# Changing an antibody Fv against an HNH nuclease domain protein

The target was an HNH nuclease domain-containing protein from Dorea.

Target sequence: MEEAEFPKCRIYLPTARKLQSRNIKIRYKTLRDVSNRFISRKDVRKYIFEQKGKKCYLCGSEKDLQIDHIISVYKGAKEMISCDIINSYGNLMPICRKCNAQKSVEEL

Starting heavy (HC) and light (LC) variable domains, each numbered sequentially: VH: QVQLQQPGAELVMPGASVKLSCKASGYTFTNSFMHWVKQRPGEGLEWIGEILTENGETNDNQKFKGKATLTVDKSSSTAYMQLSSLTSEDSAVYYCARVLLDDDNLGAMDYWGQGTSVTVSS VL: DIQMTQSPSSLSASLGGKVTITCKASQDIEKQLAWYQHKPGKGPRLLIHYASTLQPGIPSRFSGSGSGRDYSFSISNLEPVDIATYYCLQYDDGDTFGAGTKLELK

A model of the two together, with the target as the first chain:
Amino acid sequence: MEEAEFPKCRIYLPTARKLQSRNIKIRYKTLRDVSNRFISRKDVRKYIFEQKGKKCYLCGSEKDLQIDHIISVYKGAKEMISCDIINSYGNLMPICRKCNAQKSVEEL
Amino acid sequence: QVQLQQPGAELVMPGASVKLSCKASGYTFTNSFMHWVKQRPGEGLEWIGEILTENGETNDNQKFKGKATLTVDKSSSTAYMQLSSLTSEDSAVYYCARVLLDDDNLGAMDYWGQGTSVTVSS
Amino acid sequence: DIQMTQSPSSLSASLGGKVTITCKASQDIEKQLAWYQHKPGKGPRLLIHYASTLQPGIPSRFSGSGSGRDYSFSISNLEPVDIATYYCLQYDDGDTFGAGTKLELK
């Protein structure tokens, strides 16, 4: 469920070519760099925190909030999922630094 | 400065499991893939798989499905490979090798450990 | 899976000479090919990546070329330290080593 006013992740032709590479490492680095830039934008952070709450979706903490990709950037690269879907409103959730770190350790 | 430290040798019993370690230092561990490579005595190099160190996602050689399991511990900058149900076919040297996520060398294993010699006793 | 056919399996060559090793991929790998040197008791050493780009510190007597499916690796002015087994690796889709070429000097 994407809001009509949610910012768009803009991709230019050289980046689009890299996202189609058969080399998963090229796809992953490219998608990660684009996605990190996108979720760092003030307008994106403001929209997500205003619409989904300024608190961690896992524990409710309001401290040190980041944005989490529900479908991971790596999975997006591996399965060639578009940047528009990976960086869509529906795939982005507020998460605190602590839960984000715990989530990564558990999955390792 | 870059190091990938592997134990020199492991002696294991048939049917058992072993967990091999690869401790990285001197670079940003989480900006890389770690690869594992097998070499049996007198044979060539064989790719086992790769793991994204940031989140533990893997891409494995189908030949090693059910045999090798790759994991990482980000807090200690250590990659692991567990070999299960060991047989004499698993007696080999096992290397870890890194691939950095940078623009100049995407995909090539540019630094290797010295290898762990695994011997499955008969 | 991408297969790599490396030829020859072994070579014997004289000091100061030149050798050439080839690898053929089962499909176009877009120059995503590396060459490794492997000596007993040590980890492999990356010599060349992206078909032709020398790693820092590798002597210019090592060279690589090729595109599509067909790749070549050469060592000129052979030295005793070049006694090793050499492998190509494709890294376009997964990773696949060639079978290796054992180089002996005589």

All structures and binding outcomes here are computed predictions, with no affinity measurements behind them.

## LC tyrosine 91 to histidine

LC Tyr91, in CDR-L3, only grazed the target's Asn23. Changing it to histidine was expected to hurt binding relative to the starting design, our first reference. The mutant could not be placed reliably on the target. So faint a contact does not explain the loss, though the tyrosine may have supported the surrounding loops.

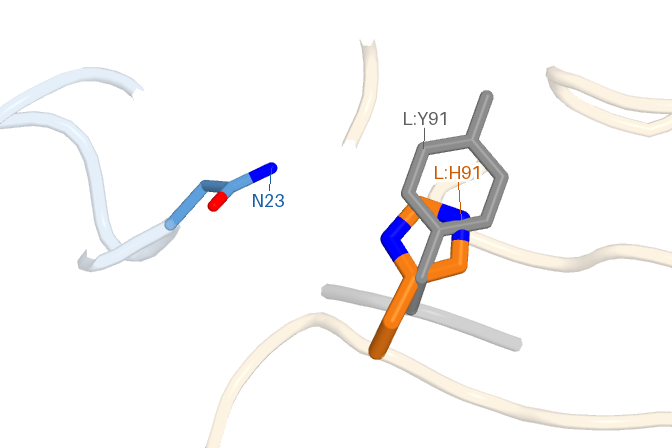
LC tyrosine 91 to histidine near target Asn23, with the old side chain gray, the new one orange and the target blue. Dashes in these pictures mark polar contacts in a single prediction; the description keeps to bonds found in a majority of the models.

## HC leucine 101 to glutamate, HC glycine 107 to glutamine

In CDR-H3, Leu101 rested against target Tyr28, while Gly107 brushed target Lys25. This mutant was far inferior by the score, and its binding position was uncertain. A charged carboxylate is a poor substitute for leucine beside an aromatic ring, but the glutamine could also have been responsible.

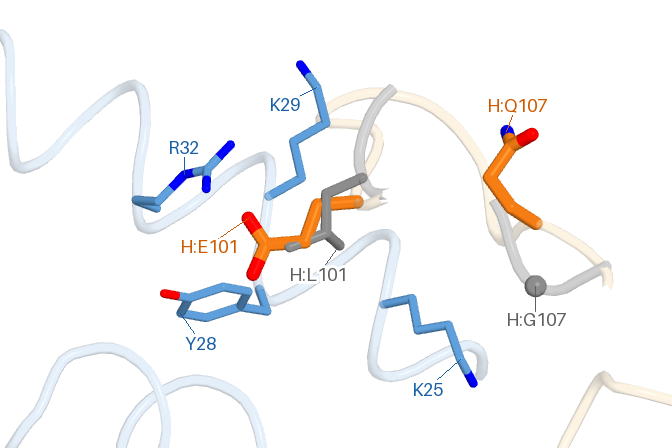
HC leucine 101 to glutamate and glycine 107 to glutamine, overlaid on the earlier pose with target Lys25, Tyr28, Lys29 and Arg32.

## HC aspartate 104 to alanine, LC tyrosine 91 to glutamate

HC Asp104, in CDR-H3, had no lasting contact with the target, and LC Tyr91 lay at the edge of target Asn23. Together the changes were expected to hurt badly. No dependable complex emerged. A second loss involving Tyr91 hinted that its ring mattered, although the alanine's share was unknown.

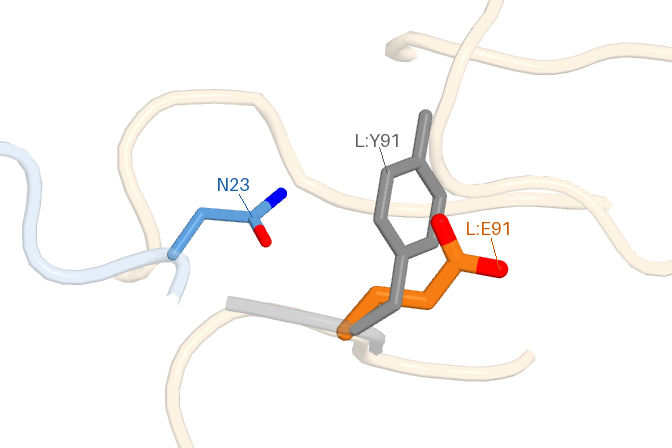
LC tyrosine 91 to glutamate, overlaid on the earlier pose beside target Asn23.

## HC asparagine 31 to glutamine, HC leucine 106 to serine

Asn31 in CDR-H1 hydrogen-bonded to target Arg32. Leu106 in CDR-H3 lay against target Ile26 and Lys29 and made a backbone hydrogen bond to target Asn23. By the score, the mutant fell far below the reference, with no trustworthy placement. Serine may have offered too little nonpolar surface, or the longer glutamine may have misaligned the bond to the arginine.

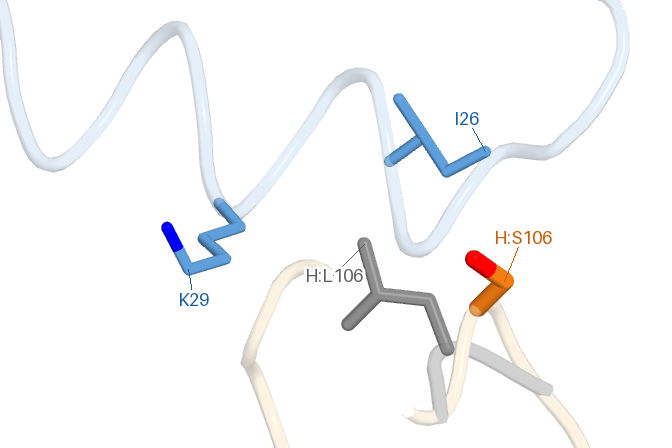
HC leucine 106 to serine, with target Ile26 and Lys29.

## HC glycine 107 to valine

With no side chain, HC Gly107 made only glancing contact with target Lys25. Valine here was expected to make little difference, and the reference stayed.

The valine settled against target Lys25 and Ile26, and LC Tyr91 gained a backbone hydrogen bond to target Asn23. However, HC Leu106 lost its contacts with target Asn23 and Ile26, and LC Gln32 no longer nestled against that asparagine. The gains and losses seemed to cancel.

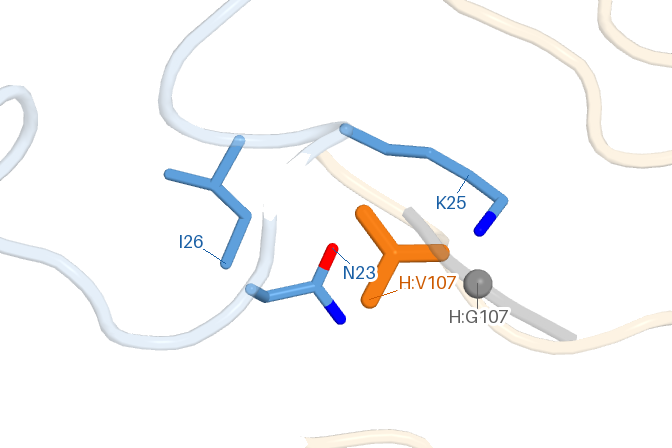
HC glycine 107 to valine, with target Asn23, Lys25 and Ile26.

## HC glutamate 57 to tyrosine, HC leucine 106 to arginine

Glu57 in CDR-H2 leaned on target Tyr74, while Leu106 covered target Ile26 and Lys29 and bonded through its backbone to target Asn23. A large drop in binding was predicted, and the pose was unresolved. Arginine beside a lysine, with an acid removed as well, plausibly clashed with this positively charged surface.

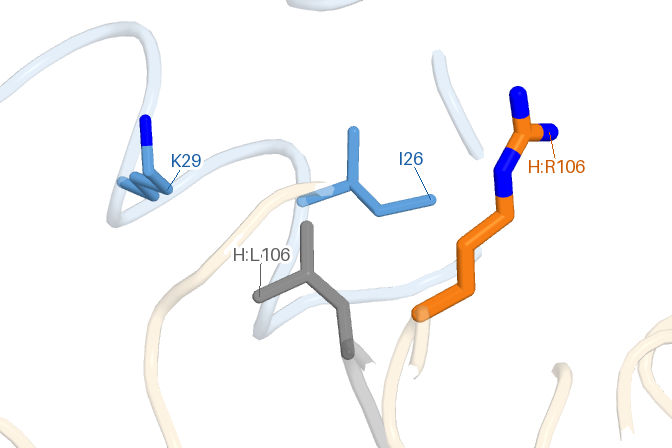
HC leucine 106 to arginine, with target Ile26 and Lys29.

## HC glycine 107 to tyrosine

This change put an aromatic ring where HC Gly107 had skimmed target Lys25. The mutant was superior by the score and became the reference.

Tyr107 lay across target Lys25, Ile26 and Lys29. HC Asp104 gained a salt bridge to that last lysine, though it also came near the like-charged target Asp33. HC Leu106, LC Gln32 and LC Tyr91 gained or lost the same contacts as with valine. The advantage therefore probably came from reaching Lys29 and from the new salt bridge. Lysine's long hydrocarbon stem makes a good resting place for a ring.

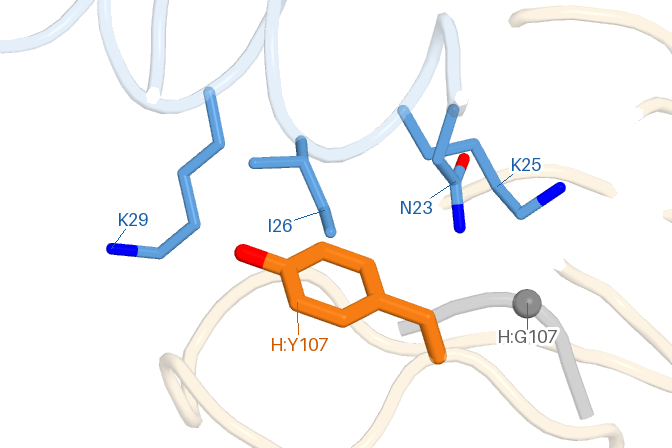
HC glycine 107 to tyrosine, with target Asn23, Lys25, Ile26 and Lys29.

## HC leucine 101 to methionine, LC glutamate 30 to aspartate

HC Leu101 sat against target Tyr28, and LC Glu30, in CDR-L1, formed a salt bridge with target Arg22. Both changes kept the chemical class, yet they were expected to hurt severely, leaving no credible pose. Shape may have mattered, since methionine lacks leucine's branch and aspartate has a shorter reach than glutamate.

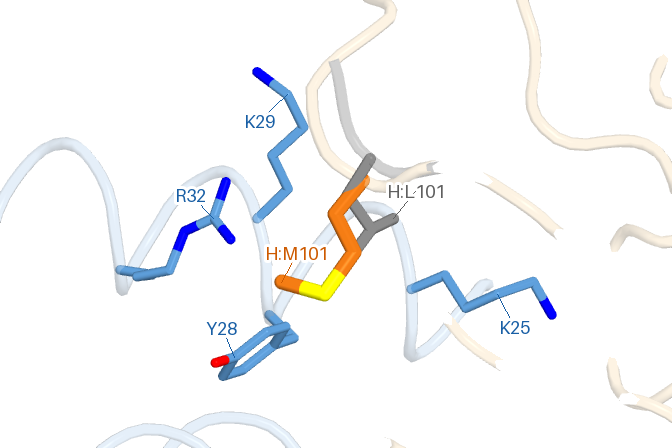
HC leucine 101 to methionine, overlaid on the earlier pose with target Lys25, Tyr28, Lys29 and Arg32.

## HC glutamate 50 to arginine

Glu50, at the start of CDR-H2, was paired with target Lys25 in a salt bridge. Reversing its charge gave a far inferior mutant by the score. Its position on the target was doubtful, but the likely cause was simple: an attraction had become a repulsion, with a bulkier side chain to fit in too.

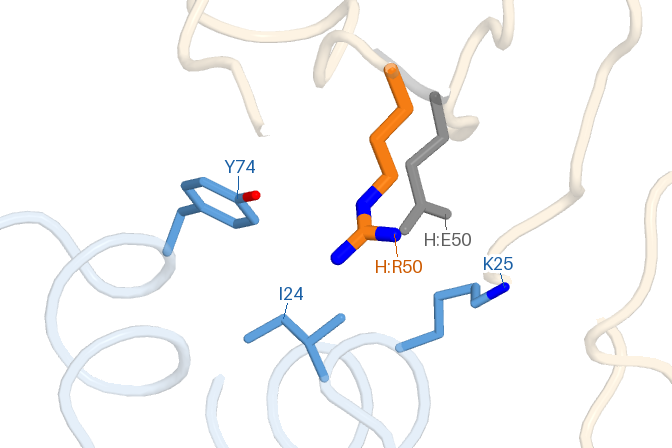
HC glutamate 50 to arginine, with target Ile24, Lys25 and Tyr74.

## HC aspartate 104 to asparagine, LC aspartate 92 to glutamine

In the reference, HC Asp104 formed salt bridges with target Lys18 and Lys29, close to target Asp33. LC Asp92, in CDR-L3, pressed against target Arg22, paired with its charge and shared a backbone hydrogen bond with target Asn23. Neutralizing both was expected to hurt greatly, and no convincing complex formed. Losing several salt bridges probably outweighed any relief near Asp33, though glutamine's extra length could also have counted.

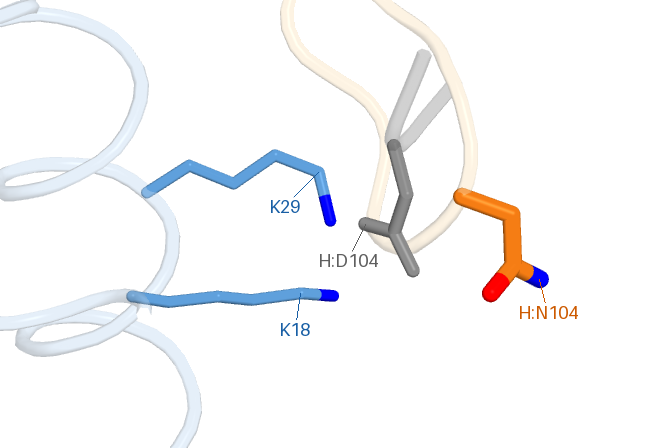
HC aspartate 104 to asparagine, overlaid on the earlier pose with target Lys18 and Lys29.

## HC asparagine 55 to threonine, HC tyrosine 107 to glycine

Asn55 in CDR-H2 lightly touched target Tyr74, Ser104 and Leu108, while Tyr107 spanned target Lys25, Ile26 and Lys29. The score marked this mutant as inferior.

Thr55 kept only a faint contact with target Ser104, and Gly107 one with target Lys25. HC Leu106 returned to target Ile26, and HC Asp103 took over from HC Asp104 between target Lys29 and Asp33. These shifts apparently could not replace the ring, although the threonine may have contributed to the loss.

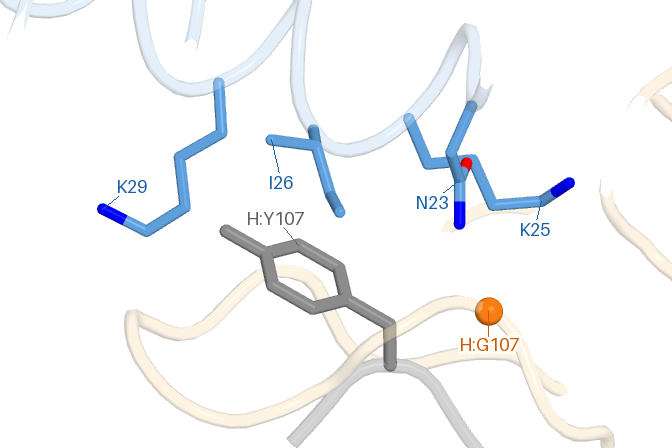
HC tyrosine 107 to glycine, with target Asn23, Lys25, Ile26 and Lys29.

## HC glycine 56 to aspartate, HC aspartate 103 to proline

Gly56 in CDR-H2 just reached target Leu108, and Asp103 in CDR-H3 just reached target Lys29. The pair of changes was expected to hurt heavily, and the binding mode became uncertain. Those slight contacts offered little explanation. Removing a glycine and adding a proline both restrict the backbone, so either loop may have been distorted.

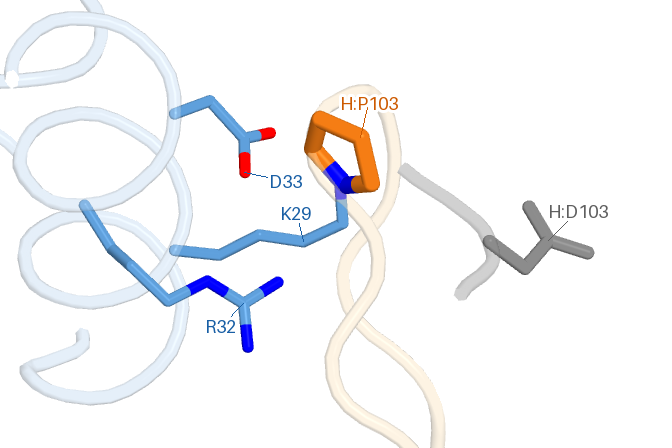
HC aspartate 103 to proline, overlaid on the earlier pose with target Lys29, Arg32 and Asp33.

## HC glutamate 57 to tryptophan, HC tyrosine 107 to asparagine

Glu57 hydrogen-bonded to target Ser72 and lay against target Tyr74, and Tyr107 covered target Lys25, Ile26 and Lys29. The result was much inferior by the score, with no reliable docking. A small amide was unlikely to replace the tyrosine's broad surface, while tryptophan removed an acid and may have crowded its site.

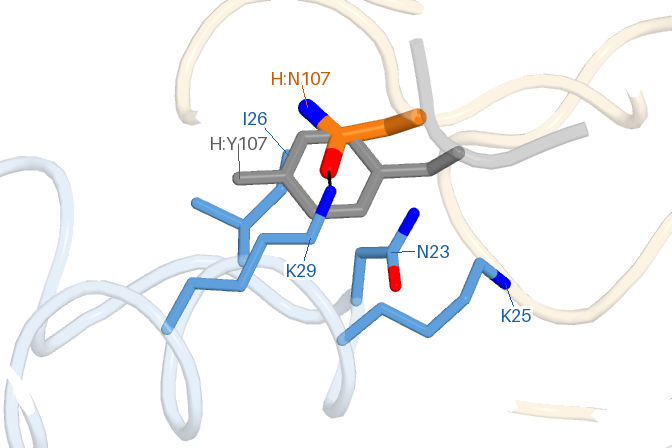
HC tyrosine 107 to asparagine, with target Asn23, Lys25, Ile26 and Lys29.

## HC leucine 52 to isoleucine, HC leucine 101 to phenylalanine

Both leucines touched target Tyr28, and Leu52, in CDR-H2, also met target Tyr74. Predicted binding suffered greatly, and the mutant found no settled position. Both replacements were hydrophobic, which suggested that fit around the target's tyrosines mattered too. Leu101 had never been changed alone, however, so its own importance remained an inference.

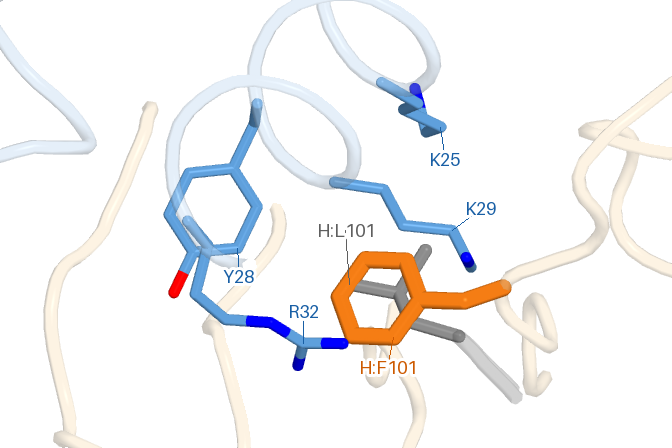
HC leucine 101 to phenylalanine, with target Lys25, Tyr28, Lys29 and Arg32.

## HC threonine 58 to serine, LC aspartate 92 to asparagine

HC Thr58, in CDR-H2, grazed target Tyr74 and Lys78. LC Asp92 held target Arg22 through close contact and a salt bridge, and target Asn23 through the backbone. These changes were expected to help, and both entered the reference.

Ser58 made a backbone hydrogen bond to target Lys78. Asn92 hydrogen-bonded to target Arg22 and retained the other contacts. LC Gln27 also bonded to the arginine, while LC Glu30 lost its salt bridge. Evidently a neutral partner of aspartate's size could serve Arg22, but neither change could be credited alone.

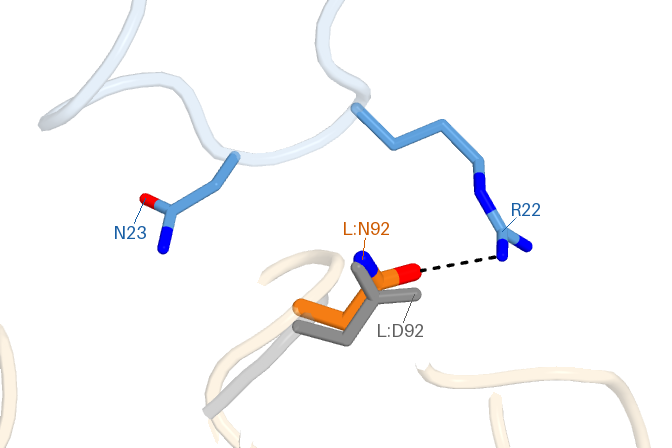
LC aspartate 92 to asparagine, with target Arg22 and Asn23.

## HC tyrosine 107 to glycine, LC asparagine 92 to aspartate

HC Tyr107 rested on target Lys25, Ile26 and Lys29, and LC Asn92 bonded to target Arg22 and Asn23. Restoring both starting residues was far inferior by the score.

Gly107 only brushed target Asn23 and Lys25. Asp92 recovered its salt bridge to target Arg22, but LC Gln27 lost its hydrogen bond there. Of the accepted changes only HC Ser58 remained, and it seemed unable to sustain the gains by itself.

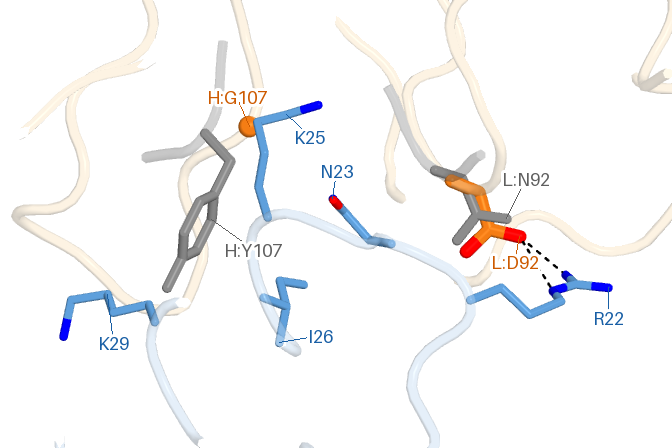
HC tyrosine 107 to glycine and LC asparagine 92 to aspartate, with target Arg22, Asn23, Lys25, Ile26 and Lys29.

## HC asparagine 105 to aspartate, LC isoleucine 29 to tryptophan

Neither HC Asn105 in CDR-H3 nor LC Ile29 in CDR-L1 touched the target consistently. The mutant proved superior by the score and replaced the reference.

Asp105 still made no lasting contact, and Trp29 only skimmed target Arg22. LC Glu30 regained its salt bridge to that arginine as LC Gln27 let go. Direct contacts explained little, but the tryptophan may have repositioned its loop, or the added negative charge may have suited the basic surface.

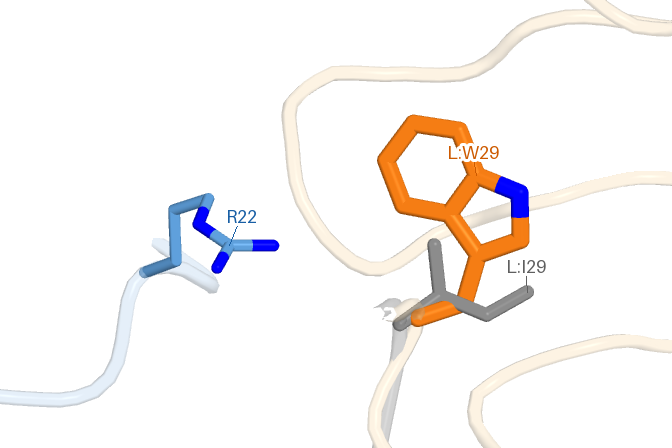
LC isoleucine 29 to tryptophan, with target Arg22.

## The resulting design and what the target favors

That last mutant was the best overall, far superior to the start by the score and with a confidently predicted interface. It carried HC Ser58, Asp105 and Tyr107, together with LC Trp29 and Asn92.

Final sequence: VH: QVQLQQPGAELVMPGASVKLSCKASGYTFTNSFMHWVKQRPGEGLEWIGEILTENGESNDNQKFKGKATLTVDKSSSTAYMQLSSLTSEDSAVYYCARVLLDDDDLYAMDYWGQGTSVTVSS VL: DIQMTQSPSSLSASLGGKVTITCKASQDWEKQLAWYQHKPGKGPRLLIHYASTLQPGIPSRFSGSGSGRDYSFSISNLEPVDIATYYCLQYNDGDTFGAGTKLELK

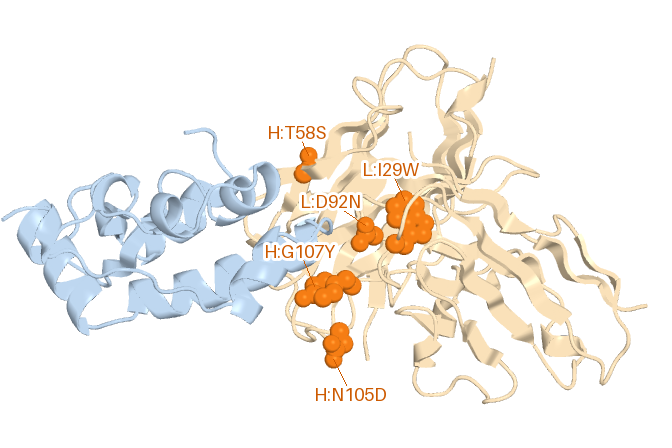
The final complex, with the target pale blue, the binder pale orange and side chains that differ from the start as orange spheres.

The predictions favored a large aromatic side chain at HC 107, lying over target Lys25, Ile26 and Lys29. This was the only gain traced to a single change, and valine merely matched glycine. They also favored acids facing the target's lysines: HC Glu50 and LC Asp95 met Lys25, and HC Asp104 met Lys29.

Target Tyr28 and Tyr74 appeared to want closely fitting hydrophobic partners, supplied by HC Phe33, Leu52 and Leu101. Target Arg22 and Asn23 suited a mix of acids and hydrogen-bonding groups, including LC Glu30, Gln32 and Asn92, with a backbone bond involving LC Tyr91. Further hydrogen bonds linked HC Asn31, Glu54, Glu57 and Ser58 to target Arg32, Tyr28, Ser72 and Lys78, respectively.

The predictions argued most directly against a positive charge at HC 50 and against histidine in place of LC Tyr91. Paired changes also cautioned against removing the ring at HC 107, stripping several acids at once, reshaping the interface leucines, putting aromatics at HC 57 and constraining the loop backbones.